Editing an antibody Fv against an acyl carrier protein

The starting design is an antibody Fv that sits across helix and loop residues of an acyl carrier protein from Streptosporangiaceae. All structures and outcomes here are a model's predictions, plausible but untested by experiment.

Target: MTELEELIGDVISAVGGLSPPVDAVFFESGVTSVMLPALHEKIRRRTGRDFPLTAFFAHPTIRSLAAYLDGPLAAPEPLNDRPQGLAAARRNLRAQLMQRKG

Starting design: VH: DVQLQQSGAELVRPGASVKLSCKASGYSSTLLVMHWVKQTPVHGLEWIGAIQLNNGNTAYSQKFKGKATKTADKSSSTAYMELRSLTSEDSAVYYCTIPVYDESSGDYWGQGTLVTVSS VL: DIVMTQSPKSMSMSVGERVTLSCKASENIGNRISWYQQKPEQSPKLLIYGDLPRLTGVPDRFTGSGSATDFTLTLSSVQAEDLADYYCGQYTRNRWTFGAGTKLELK

HC and LC mark the binder's heavy and light chains, and residues with neither label are the target's. Numbering is sequential along each chain.

In CDR-H1, HC Ser29 and HC Thr30 hydrogen-bond to target Glu3, while HC Leu31 rests against Glu3 and Leu4. CDR-H2 meets Arg49 and the stretch from Asp70 to Leu73, and CDR-H3 lies against Arg45. LC Arg32 forms salt bridges with Asp50 and Asp81, and CDR-L3 contacts Asp50, Leu73 and the loop beyond. Each variant is compared with the parent, the best design so far.

Q: What happens with HC p.Thr58Ser, HC p.Glu103Asp and LC p.Arg95Asp together?

A: The variant is inferior by the score. The original residues only graze the target, HC Glu103 at Arg45 and the others at Leu73. The variant cannot be placed reliably, and such faint contacts do not explain why.

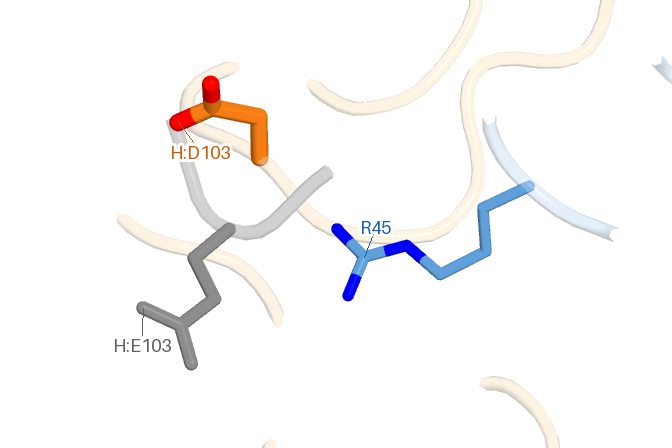
HC p.Glu103Asp near target Arg45, overlaid on the parent's pose, with the old side chain gray, the new one orange and the target blue. Here and below, any dashes link polar atoms that lie close in one sampled model; the text follows the consensus of the predictions, so the two can differ.

Q: What does HC p.Asp102Glu do in CDR-H3?

A: The score is about level, so the parent stays. The aspartate brushes Arg45, whereas the longer glutamate keeps the charge but finds no lasting partner. That marginal contact seems to contribute little.

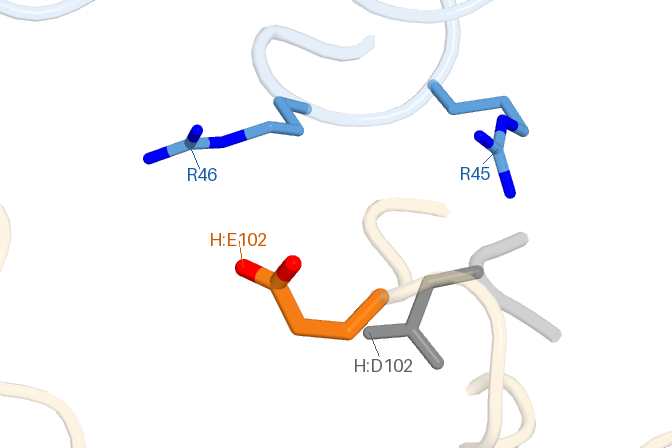
HC p.Asp102Glu beside target Arg45 and Arg46.

Q: How does HC p.Thr58Val fare in CDR-H2?

A: It roughly ties with the parent and is not kept. Valine swaps a hydroxyl for a methyl, and both side chains merely skim Leu73, suggesting that the hydroxyl is dispensable.

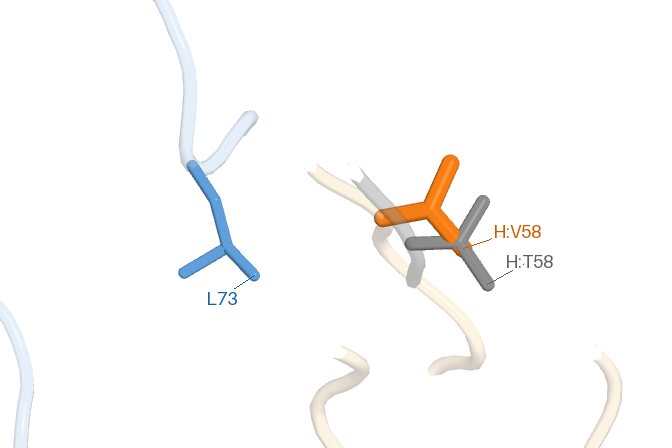
HC p.Thr58Val beside target Leu73.

Q: What if CDR-H2 takes three aromatics, HC p.Asn54Tyr, HC p.Asn57Tyr and HC p.Ala59Phe?

A: By the score, the result is inferior. In the parent, HC Asn54 hydrogen-bonds to Arg49 and Asp70, HC Asn57 bonds to the backbone of Asp70 and Gly71, and HC Ala59 touches Leu73. No dependable pose emerges afterward. The rings may crowd this polar network, though their separate effects are unresolved.

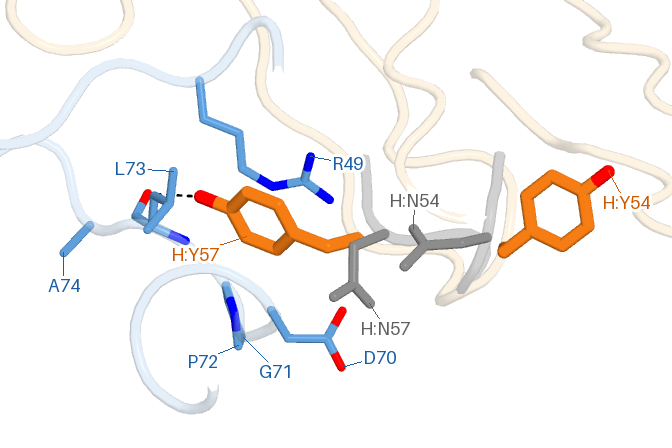
HC p.Asn54Tyr and HC p.Asn57Tyr with target Arg49 and Asp70 through Ala74.

Q: What follows from HC p.Leu31Arg, HC p.Asn55Tyr and LC p.Asn94Trp?

A: This combination is far inferior by the score. It replaces the residue lying against Glu3 and Leu4, a hydrogen-bond partner of Asp70, and a neighbor of Leu73. Added charge and bulk could disturb all three places, but the new pose is too uncertain to tell.

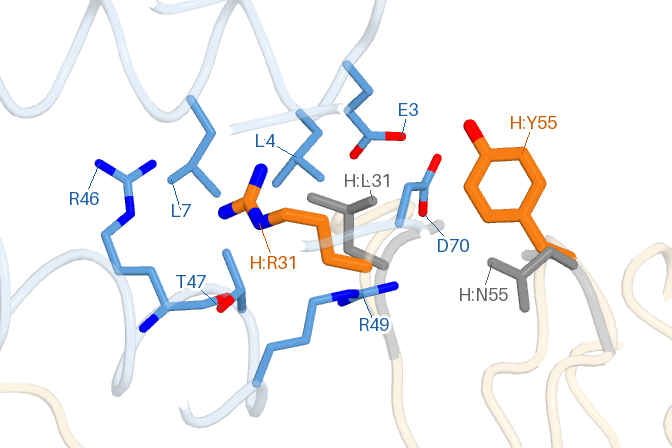
HC p.Leu31Arg and HC p.Asn55Tyr, overlaid on the parent's pose, near target Glu3, Leu4, Arg49 and Asp70.

Q: What does reversing a CDR-L1 charge with LC p.Arg32Glu do?

A: It makes the design inferior by the score. The arginine pairs with Asp50 and Asp81 and hydrogen-bonds to His40, despite lying near the positive Arg44. Glutamate would probably repel those acids, although the model cannot settle on a placement.

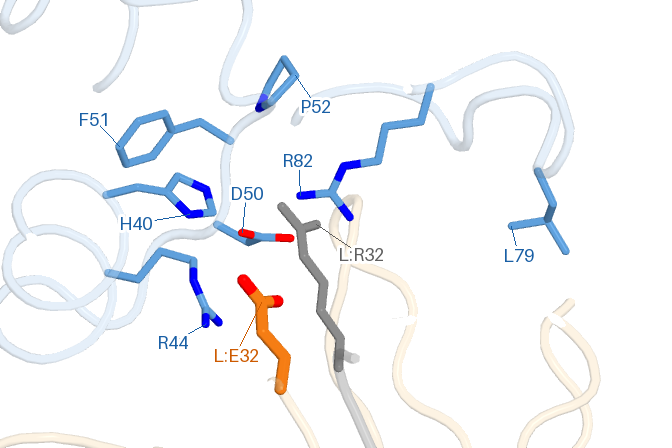
LC p.Arg32Glu among target His40, Arg44, Asp50 and Arg82.

Q: And LC p.Arg32Lys at the same position?

A: The score hardly moves, and arginine stays. Lysine gives up the original salt bridges, forms one with Glu41 and leans on Arg44. Taken with the glutamate result, this suggests that positive charge matters more here than the particular acidic partner.

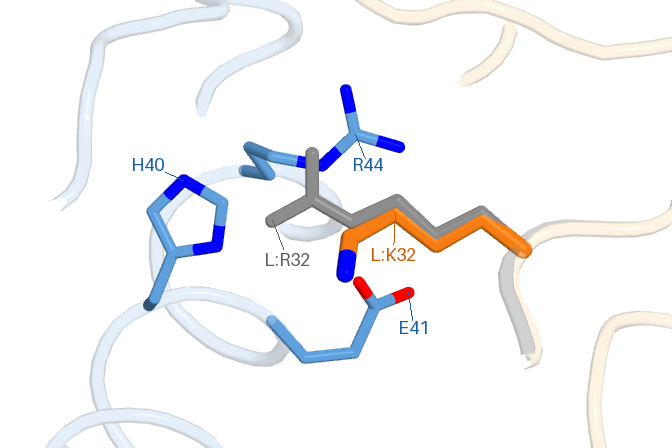
LC p.Arg32Lys near target His40, Glu41 and Arg44, with the parent overlaid on the new pose.

Q: How does HC p.Gln52Arg perform in CDR-H2?

A: It is inferior to the parent by the score. Glutamine fits against Arg49 and Leu73, while the arginine variant has no trustworthy pose. A longer, positive side chain beside Arg49 plausibly brings both crowding and repulsion.

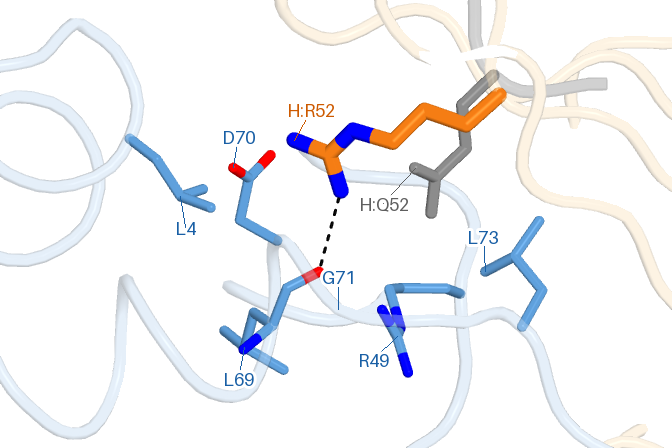
HC p.Gln52Arg with target Arg49, Leu69, Asp70 and Leu73.

Q: What comes of HC p.Thr30Ile, HC p.Ala59Ser and LC p.Thr92Ser?

A: The variant is comparable by the score and is set aside. HC Ile30 presses against Glu3 instead of hydrogen-bonding to it, and HC Ser29 also loses its bond there. HC Ser59 still meets Leu73, and LC Ser92 still grazes Asp50. A new hydrogen bond from HC Gln52 to Arg49 may offset the losses.

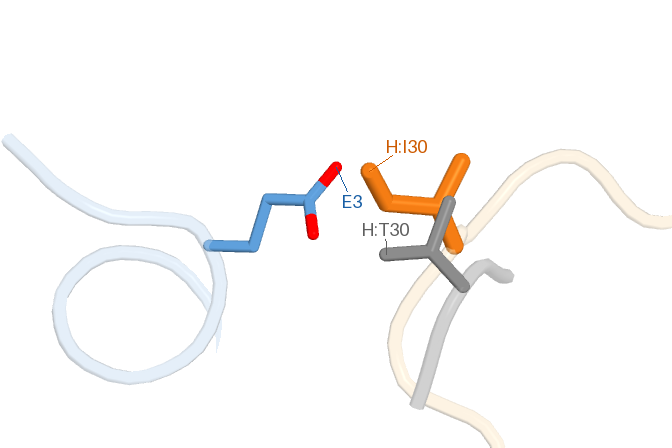
HC p.Thr30Ile beside target Glu3.

Q: What about HC p.Met34Ile, LC p.Thr92Val and LC p.Trp96Leu?

A: The variant is superior by the score and becomes the parent, carrying all three edits forward. HC position 34 in CDR-H1 and LC position 96 in CDR-L3 have no persistent target contact before or after, and LC Val92 skims Asp50 and Leu79 as threonine did.

Elsewhere, HC Val33 gains a backbone-to-backbone hydrogen bond with Thr47 and contact with Leu73. HC Gln52 trades its packing for a hydrogen bond to Arg49, while HC Leu31 loses its bond to that residue. The edits may reseat the loops indirectly, but none can be credited alone.

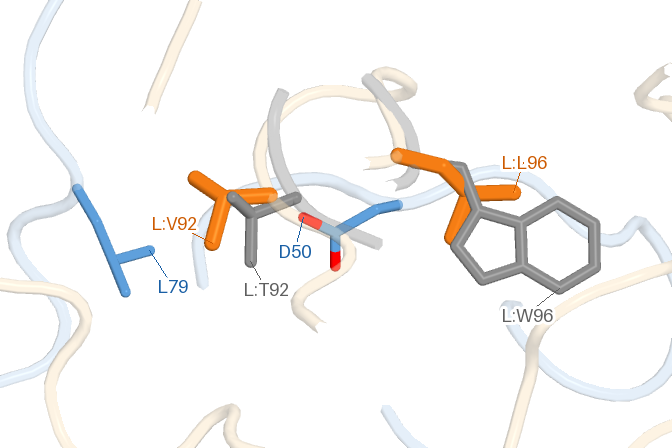
LC p.Thr92Val and LC p.Trp96Leu with target Asp50 and Leu79.

Q: How do HC p.Val33His, HC p.Ala50Phe and LC p.Arg93Phe fare together?

A: The score rates them inferior. LC Phe93 keeps the backbone bond to Asp50 and spreads over Phe51, Pro52, Pro76 and Glu77. However, HC His33 retains only Arg49 from valine's contacts, losing Thr47, Gly48 and Leu73, and HC Phe50 finds no steady partner where alanine grazed Leu73. The heavy-chain losses may outweigh the added aromatic packing.

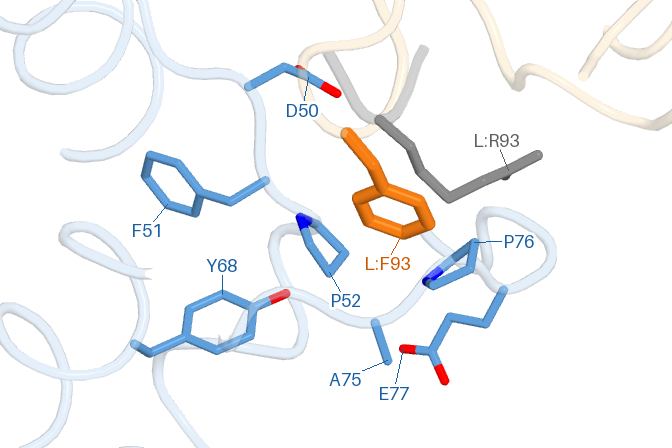
LC p.Arg93Phe with target Asp50, Phe51, Pro52, Pro76 and Glu77.

Q: What is the effect of LC p.Asn94Asp in CDR-L3?

A: The score is essentially unchanged, so asparagine remains. The similarly sized aspartate preserves the bond to the Asp50 backbone and the Leu73 contact, adding a salt bridge with Arg49 and a bond to the Ala74 backbone. The cost of stripping water from a charge may cancel these gains.

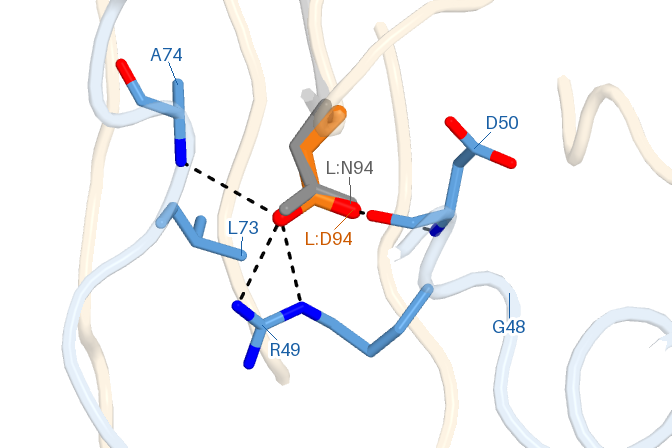
LC p.Asn94Asp among target Arg49, Asp50, Leu73 and Ala74.

Q: And LC p.Asn94Tyr?

A: Tyrosine proves inferior by the score. It lies against Arg49 and Leu73 but forfeits the bond to the Asp50 backbone, and HC Val33 loses its bond with Thr47. The position seems to suit a small polar residue, consistent with the aspartate result and the earlier tryptophan-containing variant.

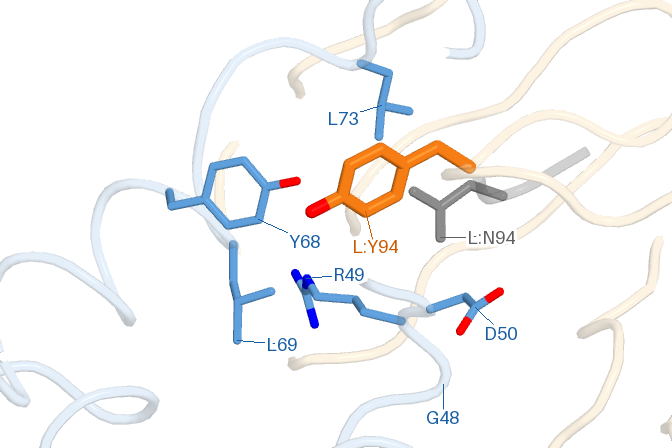
LC p.Asn94Tyr among target Arg49, Asp50 and Leu73.

Q: What happens with HC p.Asp102Asn in CDR-H3?

A: By the score it is far superior, and it becomes the parent. In the outgoing parent, aspartate forms a salt bridge with Arg45, which the neutral asparagine only brushes. The contacts do not explain the gain. Since glutamate made little difference in the starting design, shedding the negative charge may be what counts.

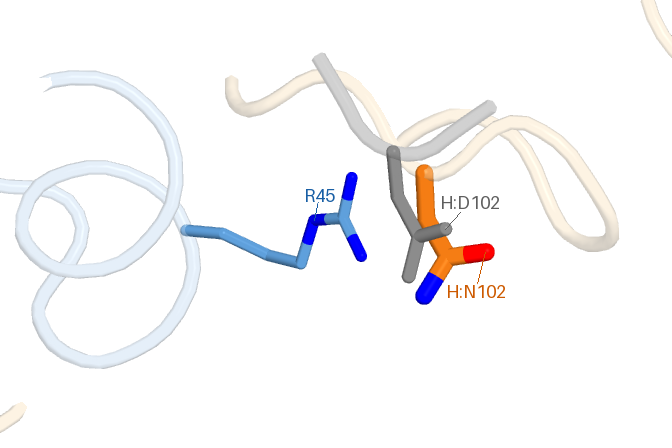
HC p.Asp102Asn beside target Arg45.

Q: What results from HC p.Thr30Asn, LC p.Tyr91Arg and LC p.Val92Asn?

A: The design is inferior by a wide margin in the score. LC Tyr91 bonds to the Gly48 backbone and rests on Asp50, whereas arginine scarcely reaches Asp50. HC Asn30 keeps a bond to Glu3, and LC position 92 stays peripheral. The pose shifts, and HC Asn54 loses its bond to Asp70. Losing the tyrosine is a plausible cause, but it is not tested alone.

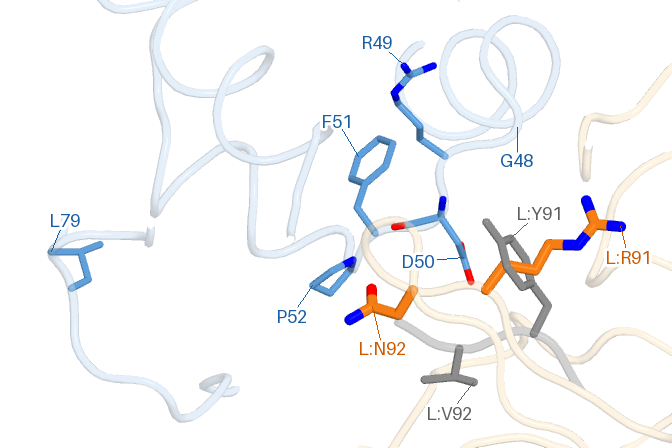
LC p.Tyr91Arg and LC p.Val92Asn with target Gly48 through Pro52.

Q: What does HC p.Asn57Tyr do by itself?

A: It comes out inferior by the score. The ring lies on Gly71 and Pro72, replacing asparagine's hydrogen bonds to the backbone of Asp70 and Gly71. This helix end appears to prefer a compact polar partner, in keeping with the earlier three-aromatic variant.

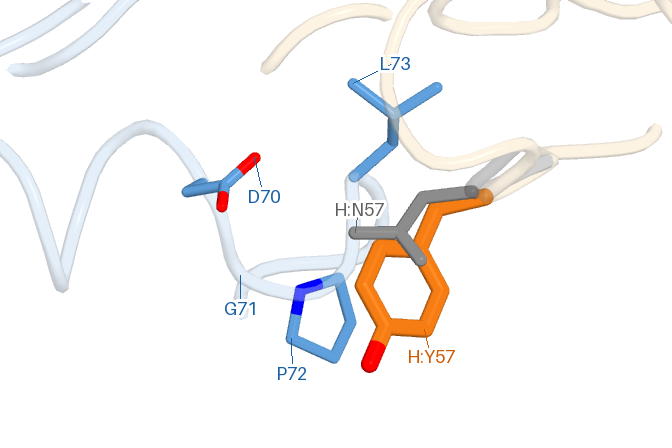
HC p.Asn57Tyr along target Asp70 through Leu73.

Q: How does the design respond to HC p.Leu32Asp, HC p.Ile98Ser and LC p.Arg93Lys?

A: The score marks it as greatly inferior. HC Asp32 only grazes Thr47, where leucine sat snugly, and HC Ser98 loses a faint touch on Gly48. LC Lys93 preserves the backbone bond to Asp50 and adds contact with Ala75. CDR-H1 also loses contacts with Glu3 and Leu4, so replacing two hydrophobic residues with polar ones may unsettle that loop, though no edit is isolated.

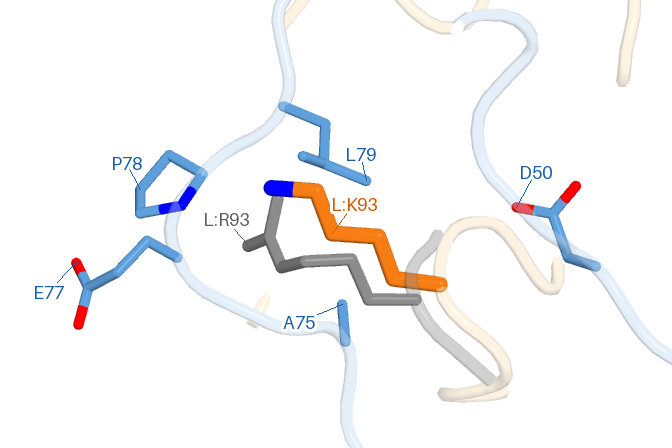
LC p.Arg93Lys near target Asp50, Ala75 and Glu77.

The best design overall carries HC p.Met34Ile, HC p.Asp102Asn, LC p.Thr92Val and LC p.Trp96Leu. It is far superior to the start by the score, and its interface is predicted with confidence.

Final design: VH: DVQLQQSGAELVRPGASVKLSCKASGYSSTLLVIHWVKQTPVHGLEWIGAIQLNNGNTAYSQKFKGKATKTADKSSSTAYMELRSLTSEDSAVYYCTIPVYNESSGDYWGQGTLVTVSS VL: DIVMTQSPKSMSMSVGERVTLSCKASENIGNRISWYQQKPEQSPKLLIYGDLPRLTGVPDRFTGSGSATDFTLTLSSVQAEDLADYYCGQYVRNRLTFGAGTKLELK

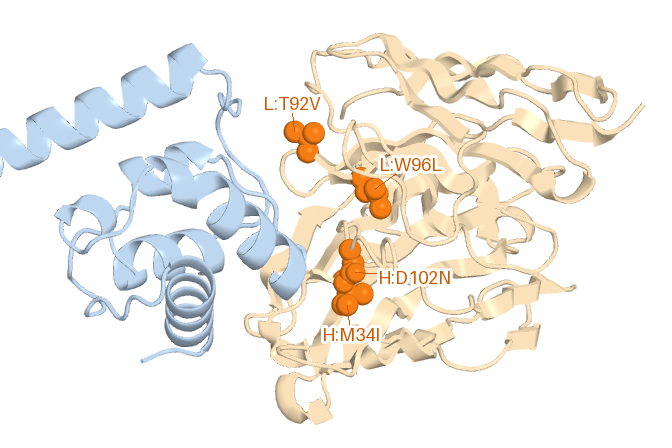
The whole final complex, with the target pale blue, the binder pale orange and side chains that differ from the start as orange spheres.

The predictions favor a binder that follows the target's backbone from Arg45 to Asp50. HC Tyr101 bonds to Arg45 through its own backbone, HC Val33 pairs with Thr47, LC Tyr91 bonds to Gly48, and LC Arg93 and LC Asn94 hold Asp50. Hydrophobic HC Leu31 covers Leu4 and Leu7, HC Leu32 covers Thr47, and HC Thr30 and HC Lys74 engage Glu3. Around Arg49 and Leu69 to Gly71, the model favors neutral amides at HC positions 52, 54, 55 and 57.

It also favors a positive residue at LC position 32, a small polar one at LC position 94, asparagine over an acid at HC position 102, and, as a set, the aliphatic residues at HC position 34 and LC positions 92 and 96. Single edits argue against tyrosine at HC position 57 or LC position 94, arginine at HC position 52 and glutamate at LC position 32. Combined edits caution, less directly, against charge at HC positions 31 and 32 or LC position 91. Preserving hydrogen bonds to the target's backbone appears to serve predicted binding better than adding rings or salt bridges.